Side-chain swaps in a minibinder against a bacteriocin immunity protein

The surface this binder covers, on a bacteriocin immunity protein from Periweissella cryptocerci, is made of helices and neighbouring loops, with aromatic rings set among polar and charged side chains. The binder, 69 residues long, meets it with two helices and the loop between them. All structures and binding outcomes here come from computation, and none has been measured.

Target sequence: MVITHSSGCYVSDRRSRQPVSIERWLISMHNEKRIALGKNSEELVDVLYNSIDMTNNTKLTELKAVLLKVFKHLQAGEAPEGLLNKLVNYINFNAYTEGYYFTDEQQQIIRELTDIGNRAGVNSRYRSNYGDVSQF

Starting binder: QKKFKLSSSLIELMKQLDHIAKKIKKKKTKNDDDDDDDELMYQFNQLMQEFFFLWQKEIKKEKKKKKQQ

Each variant is made from, and compared with, the best design so far, called the template. Swaps are always in the binder, and every residue numbered above 69 belongs to the target.

1. Binder D33, in the loop, forms a salt bridge with target R127. On the second helix, Y42 rests against N118, and N45 hydrogen-bonds to N89 and N92. What does D33->H/Y42->E/N45->R do to complex formation? Prediction: it is strongly disfavoured, and no reliable binding arrangement emerges. The variant removes an acid, a ring and a compact amide together, so the blame cannot be assigned. The starting design remains the template.

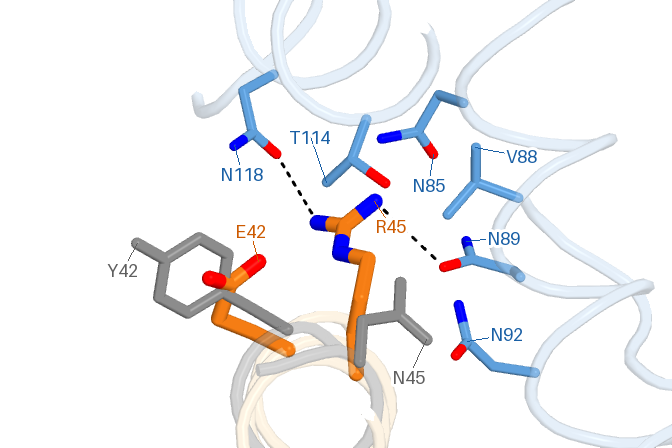
N45->R and Y42->E near target N89, N92 and N118, with old side chains in gray, new ones in orange and target residues in blue. Only one of the repeated predictions is pictured each time, with dashes for its possible hydrogen bonds; a bond that most other predictions lack is treated as absent in the text.

2. Binder N45 lies against target N92 and hydrogen-bonds to both it and N89. Does N45->I alone make a weaker binder? Prediction: yes, far weaker, with no dependable placement on the target. Isoleucine cannot hydrogen-bond through its side chain, and its branched bulk probably fits poorly beside the two target amides. The template stays.

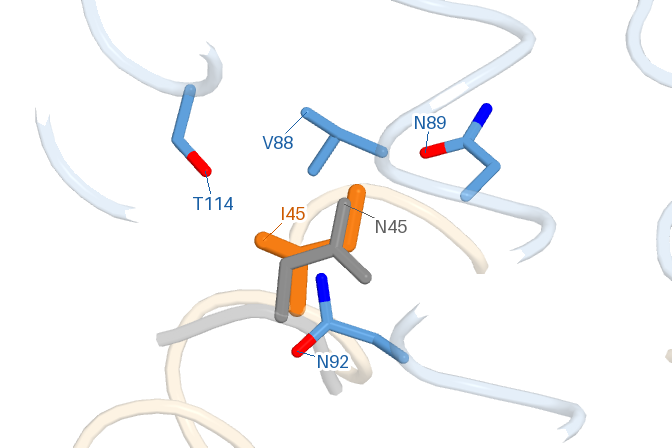
N45->I with target V88, N89, N92 and T114.

3. Binder Q56, on the second helix, only grazes target F102, T103, D104 and Q107. Is binding lower or higher after Q56->N? Prediction: higher. N56 hydrogen-bonds to the F102 backbone and to D104, although binder M14 loses its backbone hydrogen bond with Y96. Shortening the side chain by one carbon seems to put the amide where its partners are. This variant becomes the template.

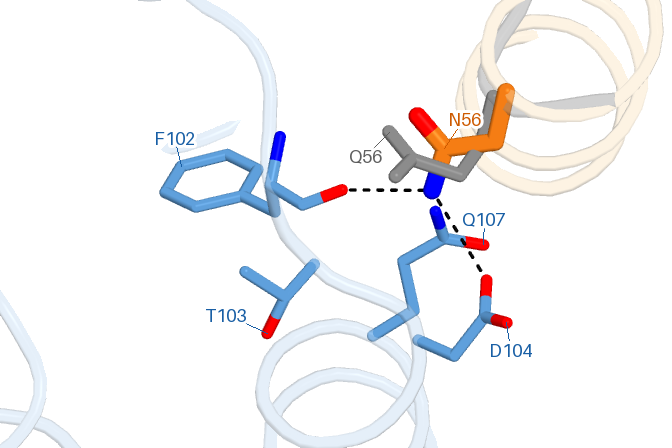
Q56->N with target F102, T103, D104 and Q107.

4. Binder K28, on the first helix, hydrogen-bonds to the target S128 backbone and leans on Y130. How does K28->H affect complex formation? Prediction: it is essentially unaffected. H28 contacts and hydrogen-bonds to N129 instead. Elsewhere, D33 gains a salt bridge with R127, and F53 loses its backbone hydrogen bond with Q107. One polar attachment to this loop appears as good as another, and K28 is kept.

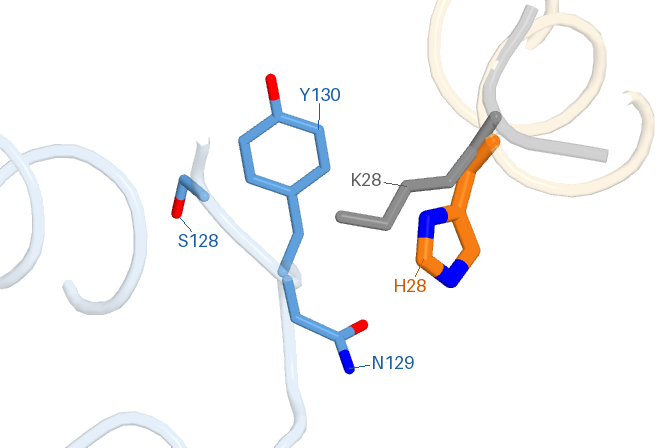
K28->H with target S128, N129 and Y130.

5. Binder A21, on the first helix, sits against the ring of target Y96. Would A21->G weaken binding? Prediction: yes, it is weaker. Glycine hardly reaches Y96, and L17 loses that ring too. I24 gains contact with F93, but the K28 hydrogen bond to S128 and the Q49 contact with R111 disappear. Losing the methyl group probably loosens the packing, and glycine may also destabilise the helix. A21 stays.

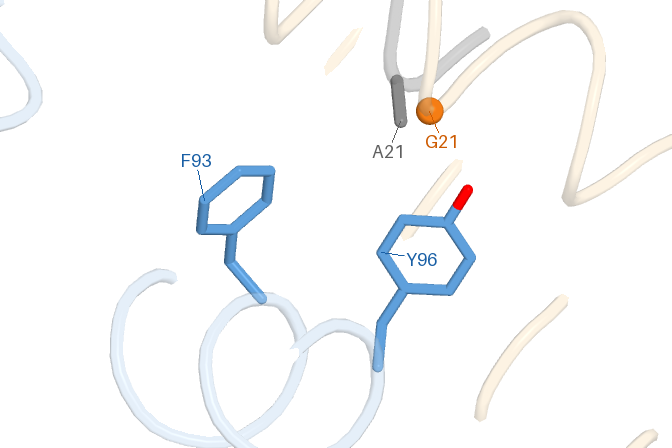
A21->G with target F93 and Y96.

6. Binder D18, on the first helix, hydrogen-bonds to target Y96. On the second, D38 forms a salt bridge with R125, and N45 bonds to N89 and N92. Is binding lower or higher after D18->L/D38->S/N45->D? Prediction: much lower, with no convincing complex. Aspartate has asparagine's shape but lacks its hydrogen-bond donor, which could matter at position 45, though the other swaps may contribute. None is kept.

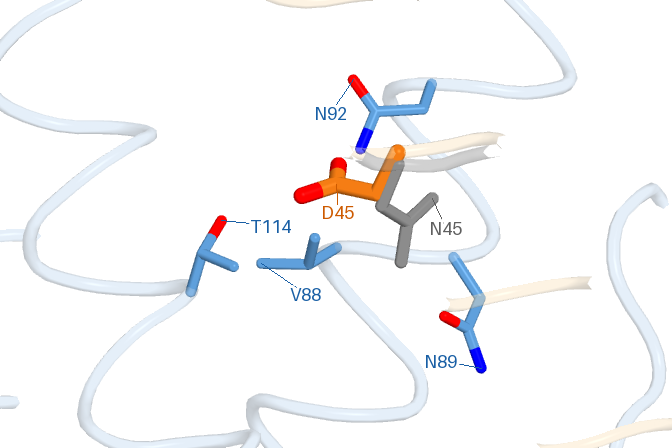
N45->D, overlaid on the template's pose, with target V88, N89, N92 and T114.

7. Binder M41, on the second helix, touches both target N89 and Y130. What does M41->V do to complex formation? Prediction: it leaves it about the same. The shorter valine keeps N89 but no longer reaches Y130. Q49 trades its R111 contact for a hydrogen bond to T114, and Y42 leaves N118. Methionine's extra reach apparently adds little, and the template is unchanged.

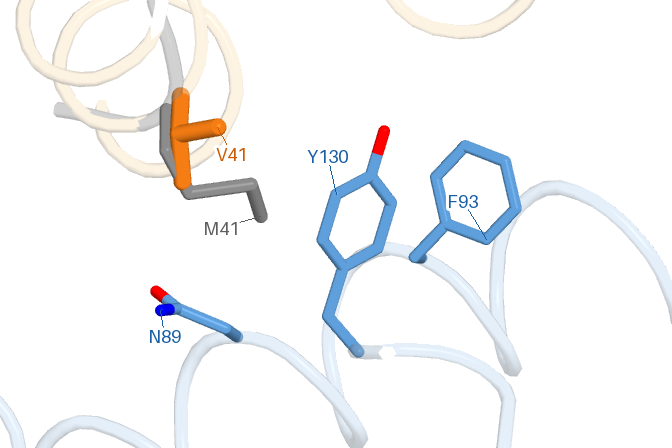
M41->V with target N89, F93 and Y130.

8. Binder I24, on the first helix, touches target Y130, while D38 pairs with R125 and Y42 rests on N118. Does I24->L/D38->N/Y42->F make a weaker binder? Prediction: not weaker, just equivalent. L24 touches F93 and Y130, N38 stays against R125 without a salt bridge, and F42 still meets N118. K28 lets go of S128 and Y130. In this combination, neither the charge at 38 nor the hydroxyl at 42 seems necessary. The template stands.

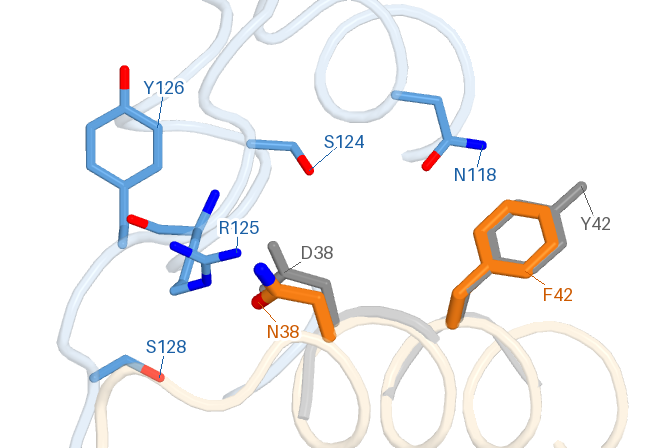
D38->N and Y42->F with target N118, R125 and nearby loop residues.

9. Binder D18 hydrogen-bonds to target Y96. Is binding lower or higher after D18->N? Prediction: neither; it is essentially the same. N18 keeps the bond, while K28 loses its own to the S128 backbone. A tyrosine hydroxyl can pair with an amide as well as an acid, so the charge is probably dispensable. D18 remains.

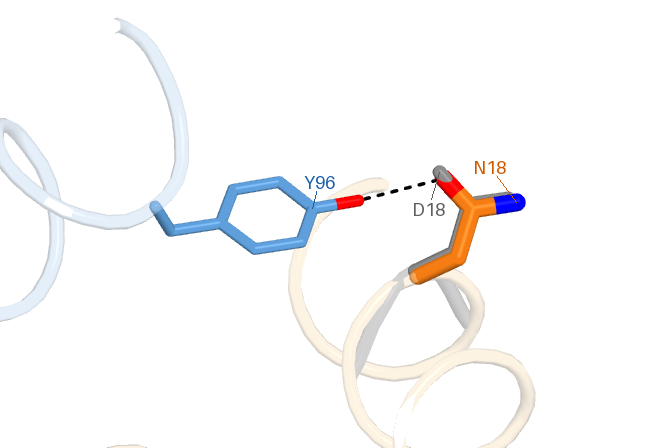
D18->N with target Y96.

10. Binder K25, on the first helix, lies on target F93. On the second, F44 nestles against N92, F93 and Y96, and Q49 touches R111. How does K25->M/F44->W/Q49->E affect complex formation? Prediction: it is strongly disfavoured, and the binder finds no trustworthy position. Tryptophan may be too large for the space F44 fills, but none of these swaps is tested alone. All are dropped.

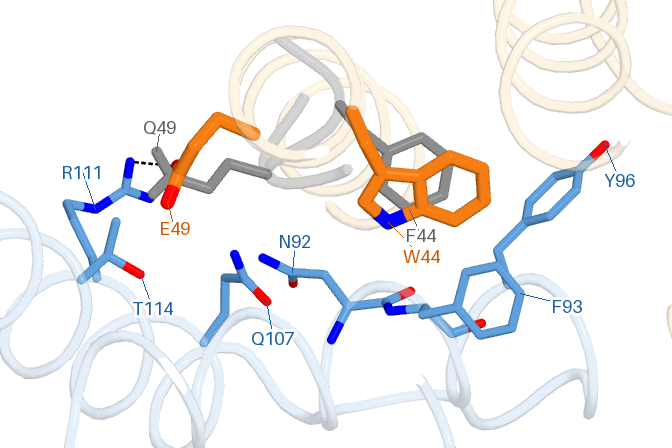
F44->W and Q49->E with target N92, F93, Y96 and R111.

11. Binder N45 hydrogen-bonds to target N89 and N92. Would N45->A weaken binding? Prediction: yes, it is weaker. Alanine only brushes N92 and makes neither bond. M14 and D18 gain contacts with Y96, and D34 with R127, while A21 loses Y96 and Q49 loses R111. The complex survives, unlike with isoleucine, suggesting that losing the amide is costly and that ill-fitting bulk adds to the cost. N45 stays.

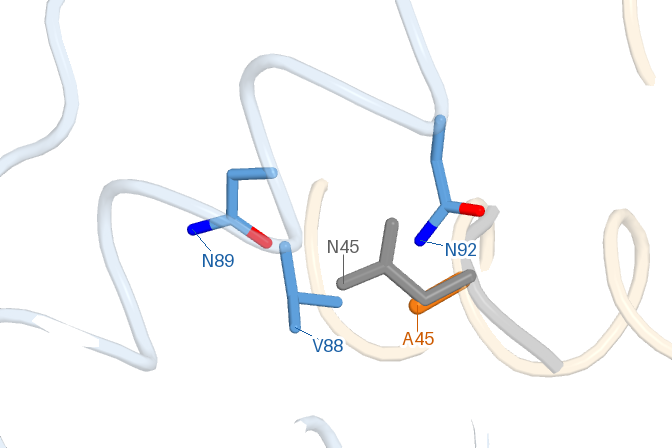
N45->A with target V88, N89 and N92.

12. On the binder's second helix, D38 and K60 form salt bridges with target R125 and D104 respectively, and W55 lies against Y101. Is binding lower or higher after D38->L/W55->R/K60->E? Prediction: about the same. L38 touches V122, R125 and Y126, R55 lies on Y101 and hydrogen-bonds to it, and E60 has no lasting partner. Either the two salt bridges are worth little or the new contacts offset their loss. The template is retained.

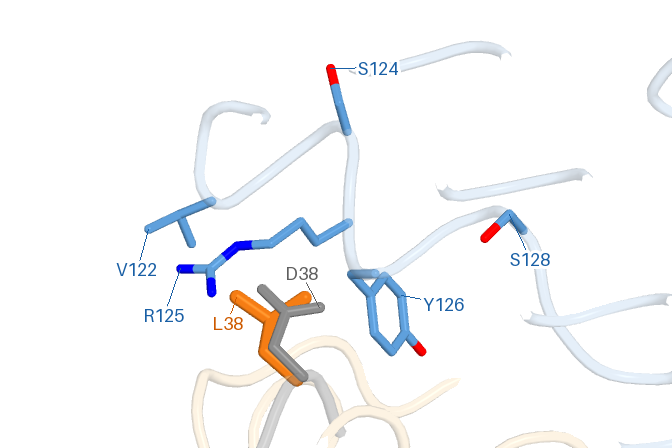
D38->L with target V122, R125, Y126 and neighbouring residues.

13. Binder D35, early in the second helix, makes only glancing contact with target R125. What does D35->Q do to complex formation? Prediction: it leaves it largely unaffected. Q35 makes no persistent contact, and K28 slips off S128 and Y130. So marginal a contact probably had little to lose. D35 is kept.

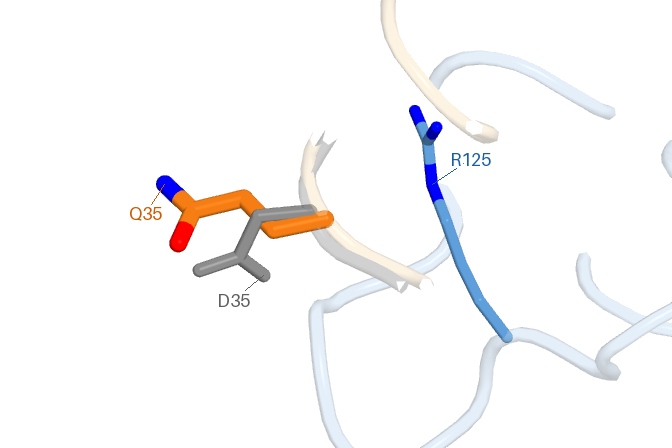
D35->Q with target R125.

14. Binder M41 lies against target N89 and Y130. Does M41->Y make a weaker binder? Prediction: not weaker; stronger, in fact. Y41 rests on N89 and S128. On the first helix, M14 and D18 gain contacts with Y96 and I24 with F93, though A21 leaves Y96, and K28 and F53 each lose a hydrogen bond. Since valine made little difference, the gain may come from a broad, rigid ring spanning the target's helix and loop. This variant becomes the template.

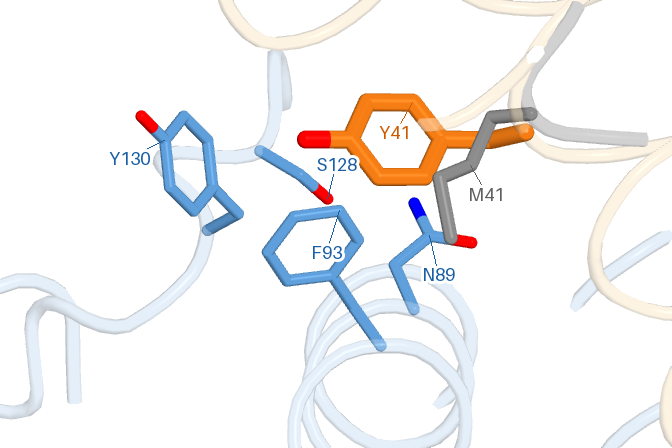
M41->Y with target N89, F93, S128 and Y130.

15. Binder K25 lies along the ring of target F93. Is binding lower or higher after K25->R? Prediction: neither; it barely changes. R25 only skims F93 and T97, which suggests that lysine's close contact there contributes little. K25 stays.

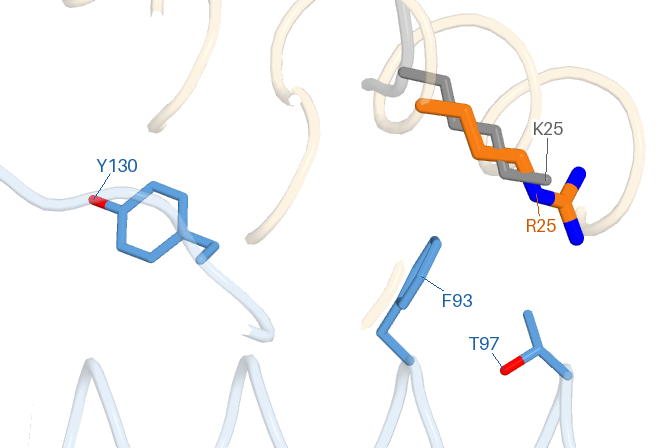
K25->R with target F93, T97 and Y130.

16. Binder F52, on the second helix, touches target A95, Y101, F102 and Q107, and has a backbone hydrogen bond with Q107. How does F52->N affect complex formation? Prediction: it is essentially unaffected. N52 keeps only a contact with Q107. The contacts do not explain why losing so much packing costs so little. F52 is retained.

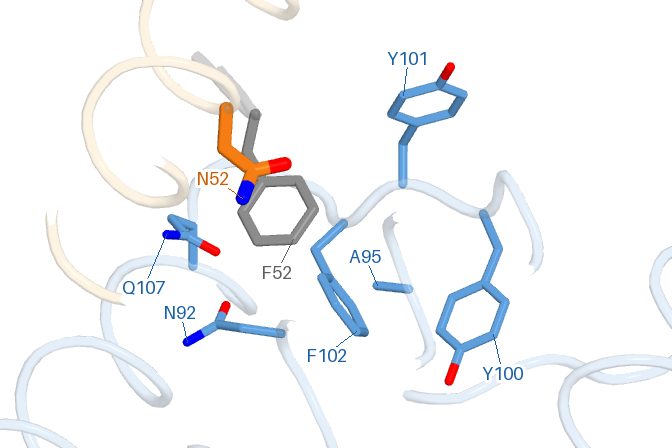
F52->N with target A95, Y101, F102 and Q107.

17. In the present template, binder D33 scarcely reaches target R127, W55 lies on Y101, and I59, on the second helix, has no stable partner. Would D33->S/W55->H/I59->M weaken binding? Prediction: no, it strengthens it. S33 contacts and hydrogen-bonds to R127, H55 keeps a ring against Y101, and M59 still has no regular contact. Y41 also gains a hydrogen bond to the Y130 backbone. The new bonds may explain the gain, but no single swap can be credited. All three enter the template.

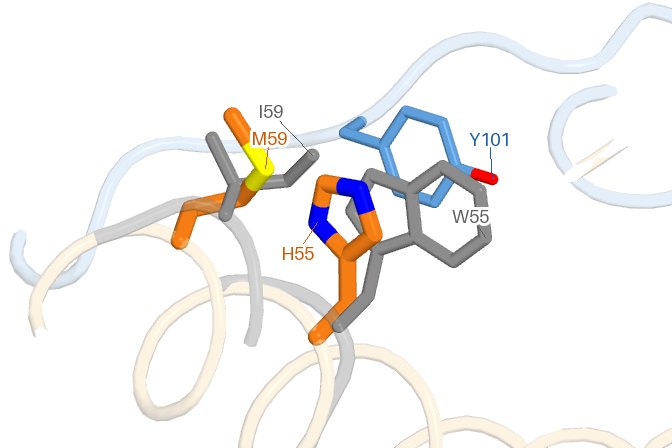
W55->H and I59->M with target Y101.

18. Binder K2, near the N-terminus, has no lasting target contact. On the second helix, F51 lies against target Y101, and F53 has a backbone hydrogen bond with Q107. Is binding lower or higher after K2->I/F51->Q/F53->P? Prediction: lower. I2 remains unengaged, while Q51 and P53 only graze the old partners. D18 also loses packing on Y96, K28 its bond to N129, and D35 its salt bridge with R125. The missing ring at 51 and a helix-distorting proline are both plausible causes. None is kept.

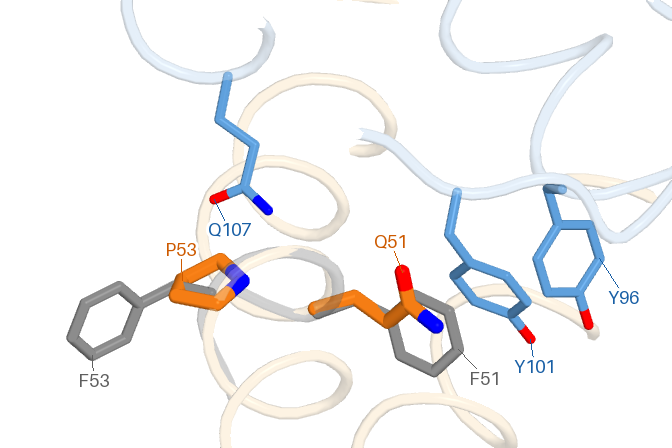
F51->Q and F53->P with target Y96, Y101 and Q107.

The best design is variant 17, which carries D33->S/M41->Y/W55->H/Q56->N/I59->M relative to the start. It is predicted to bind far better than the starting binder, with a confidently modelled interface.

Final binder: QKKFKLSSSLIELMKQLDHIAKKIKKKKTKNDSDDDDDELYYQFNQLMQEFFFLHNKEMKKEKKKKKQQ

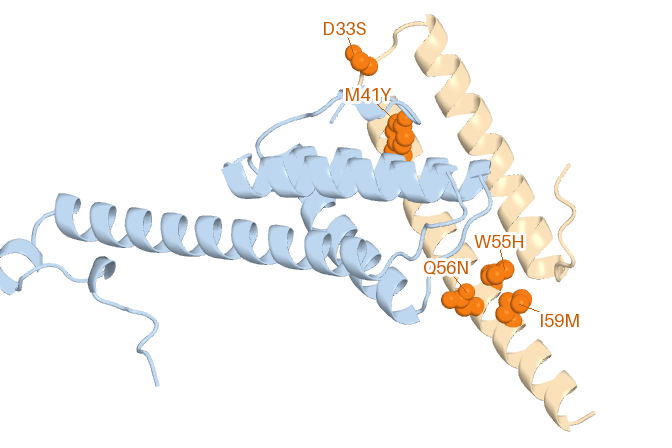
The whole final complex, with the target in pale blue, the binder in pale orange and the side chains that differ from the start as orange spheres.

What does this target want from a binder? The predictions favour asparagine at binder position 45, bonded to target N89 and N92, since every variant replacing it fares worse. They also favour asparagine over glutamine at 56, facing the F102 backbone and D104, and tyrosine at 41, reaching from N89 to the S128–Y130 loop. Around target F93 and Y96, the modelled interface rests on nonpolar packing from L17, A21, I24, F44 and M48, with an acid or amide at 18 bonding to Y96. Of those nonpolar residues, only A21 is tested alone, and its methyl group is worth keeping. S33, H55 and M59 are favoured as a set.

The predictions are more tolerant at binder positions 25, 28, 35, 38 and 60, and even at the well-packed 52. They argue against isoleucine or alanine at 45 and glycine at 21. On the weaker evidence of combined swaps, they also discourage a charge at 45, tryptophan at 44, and glutamine at 51 together with proline at 53.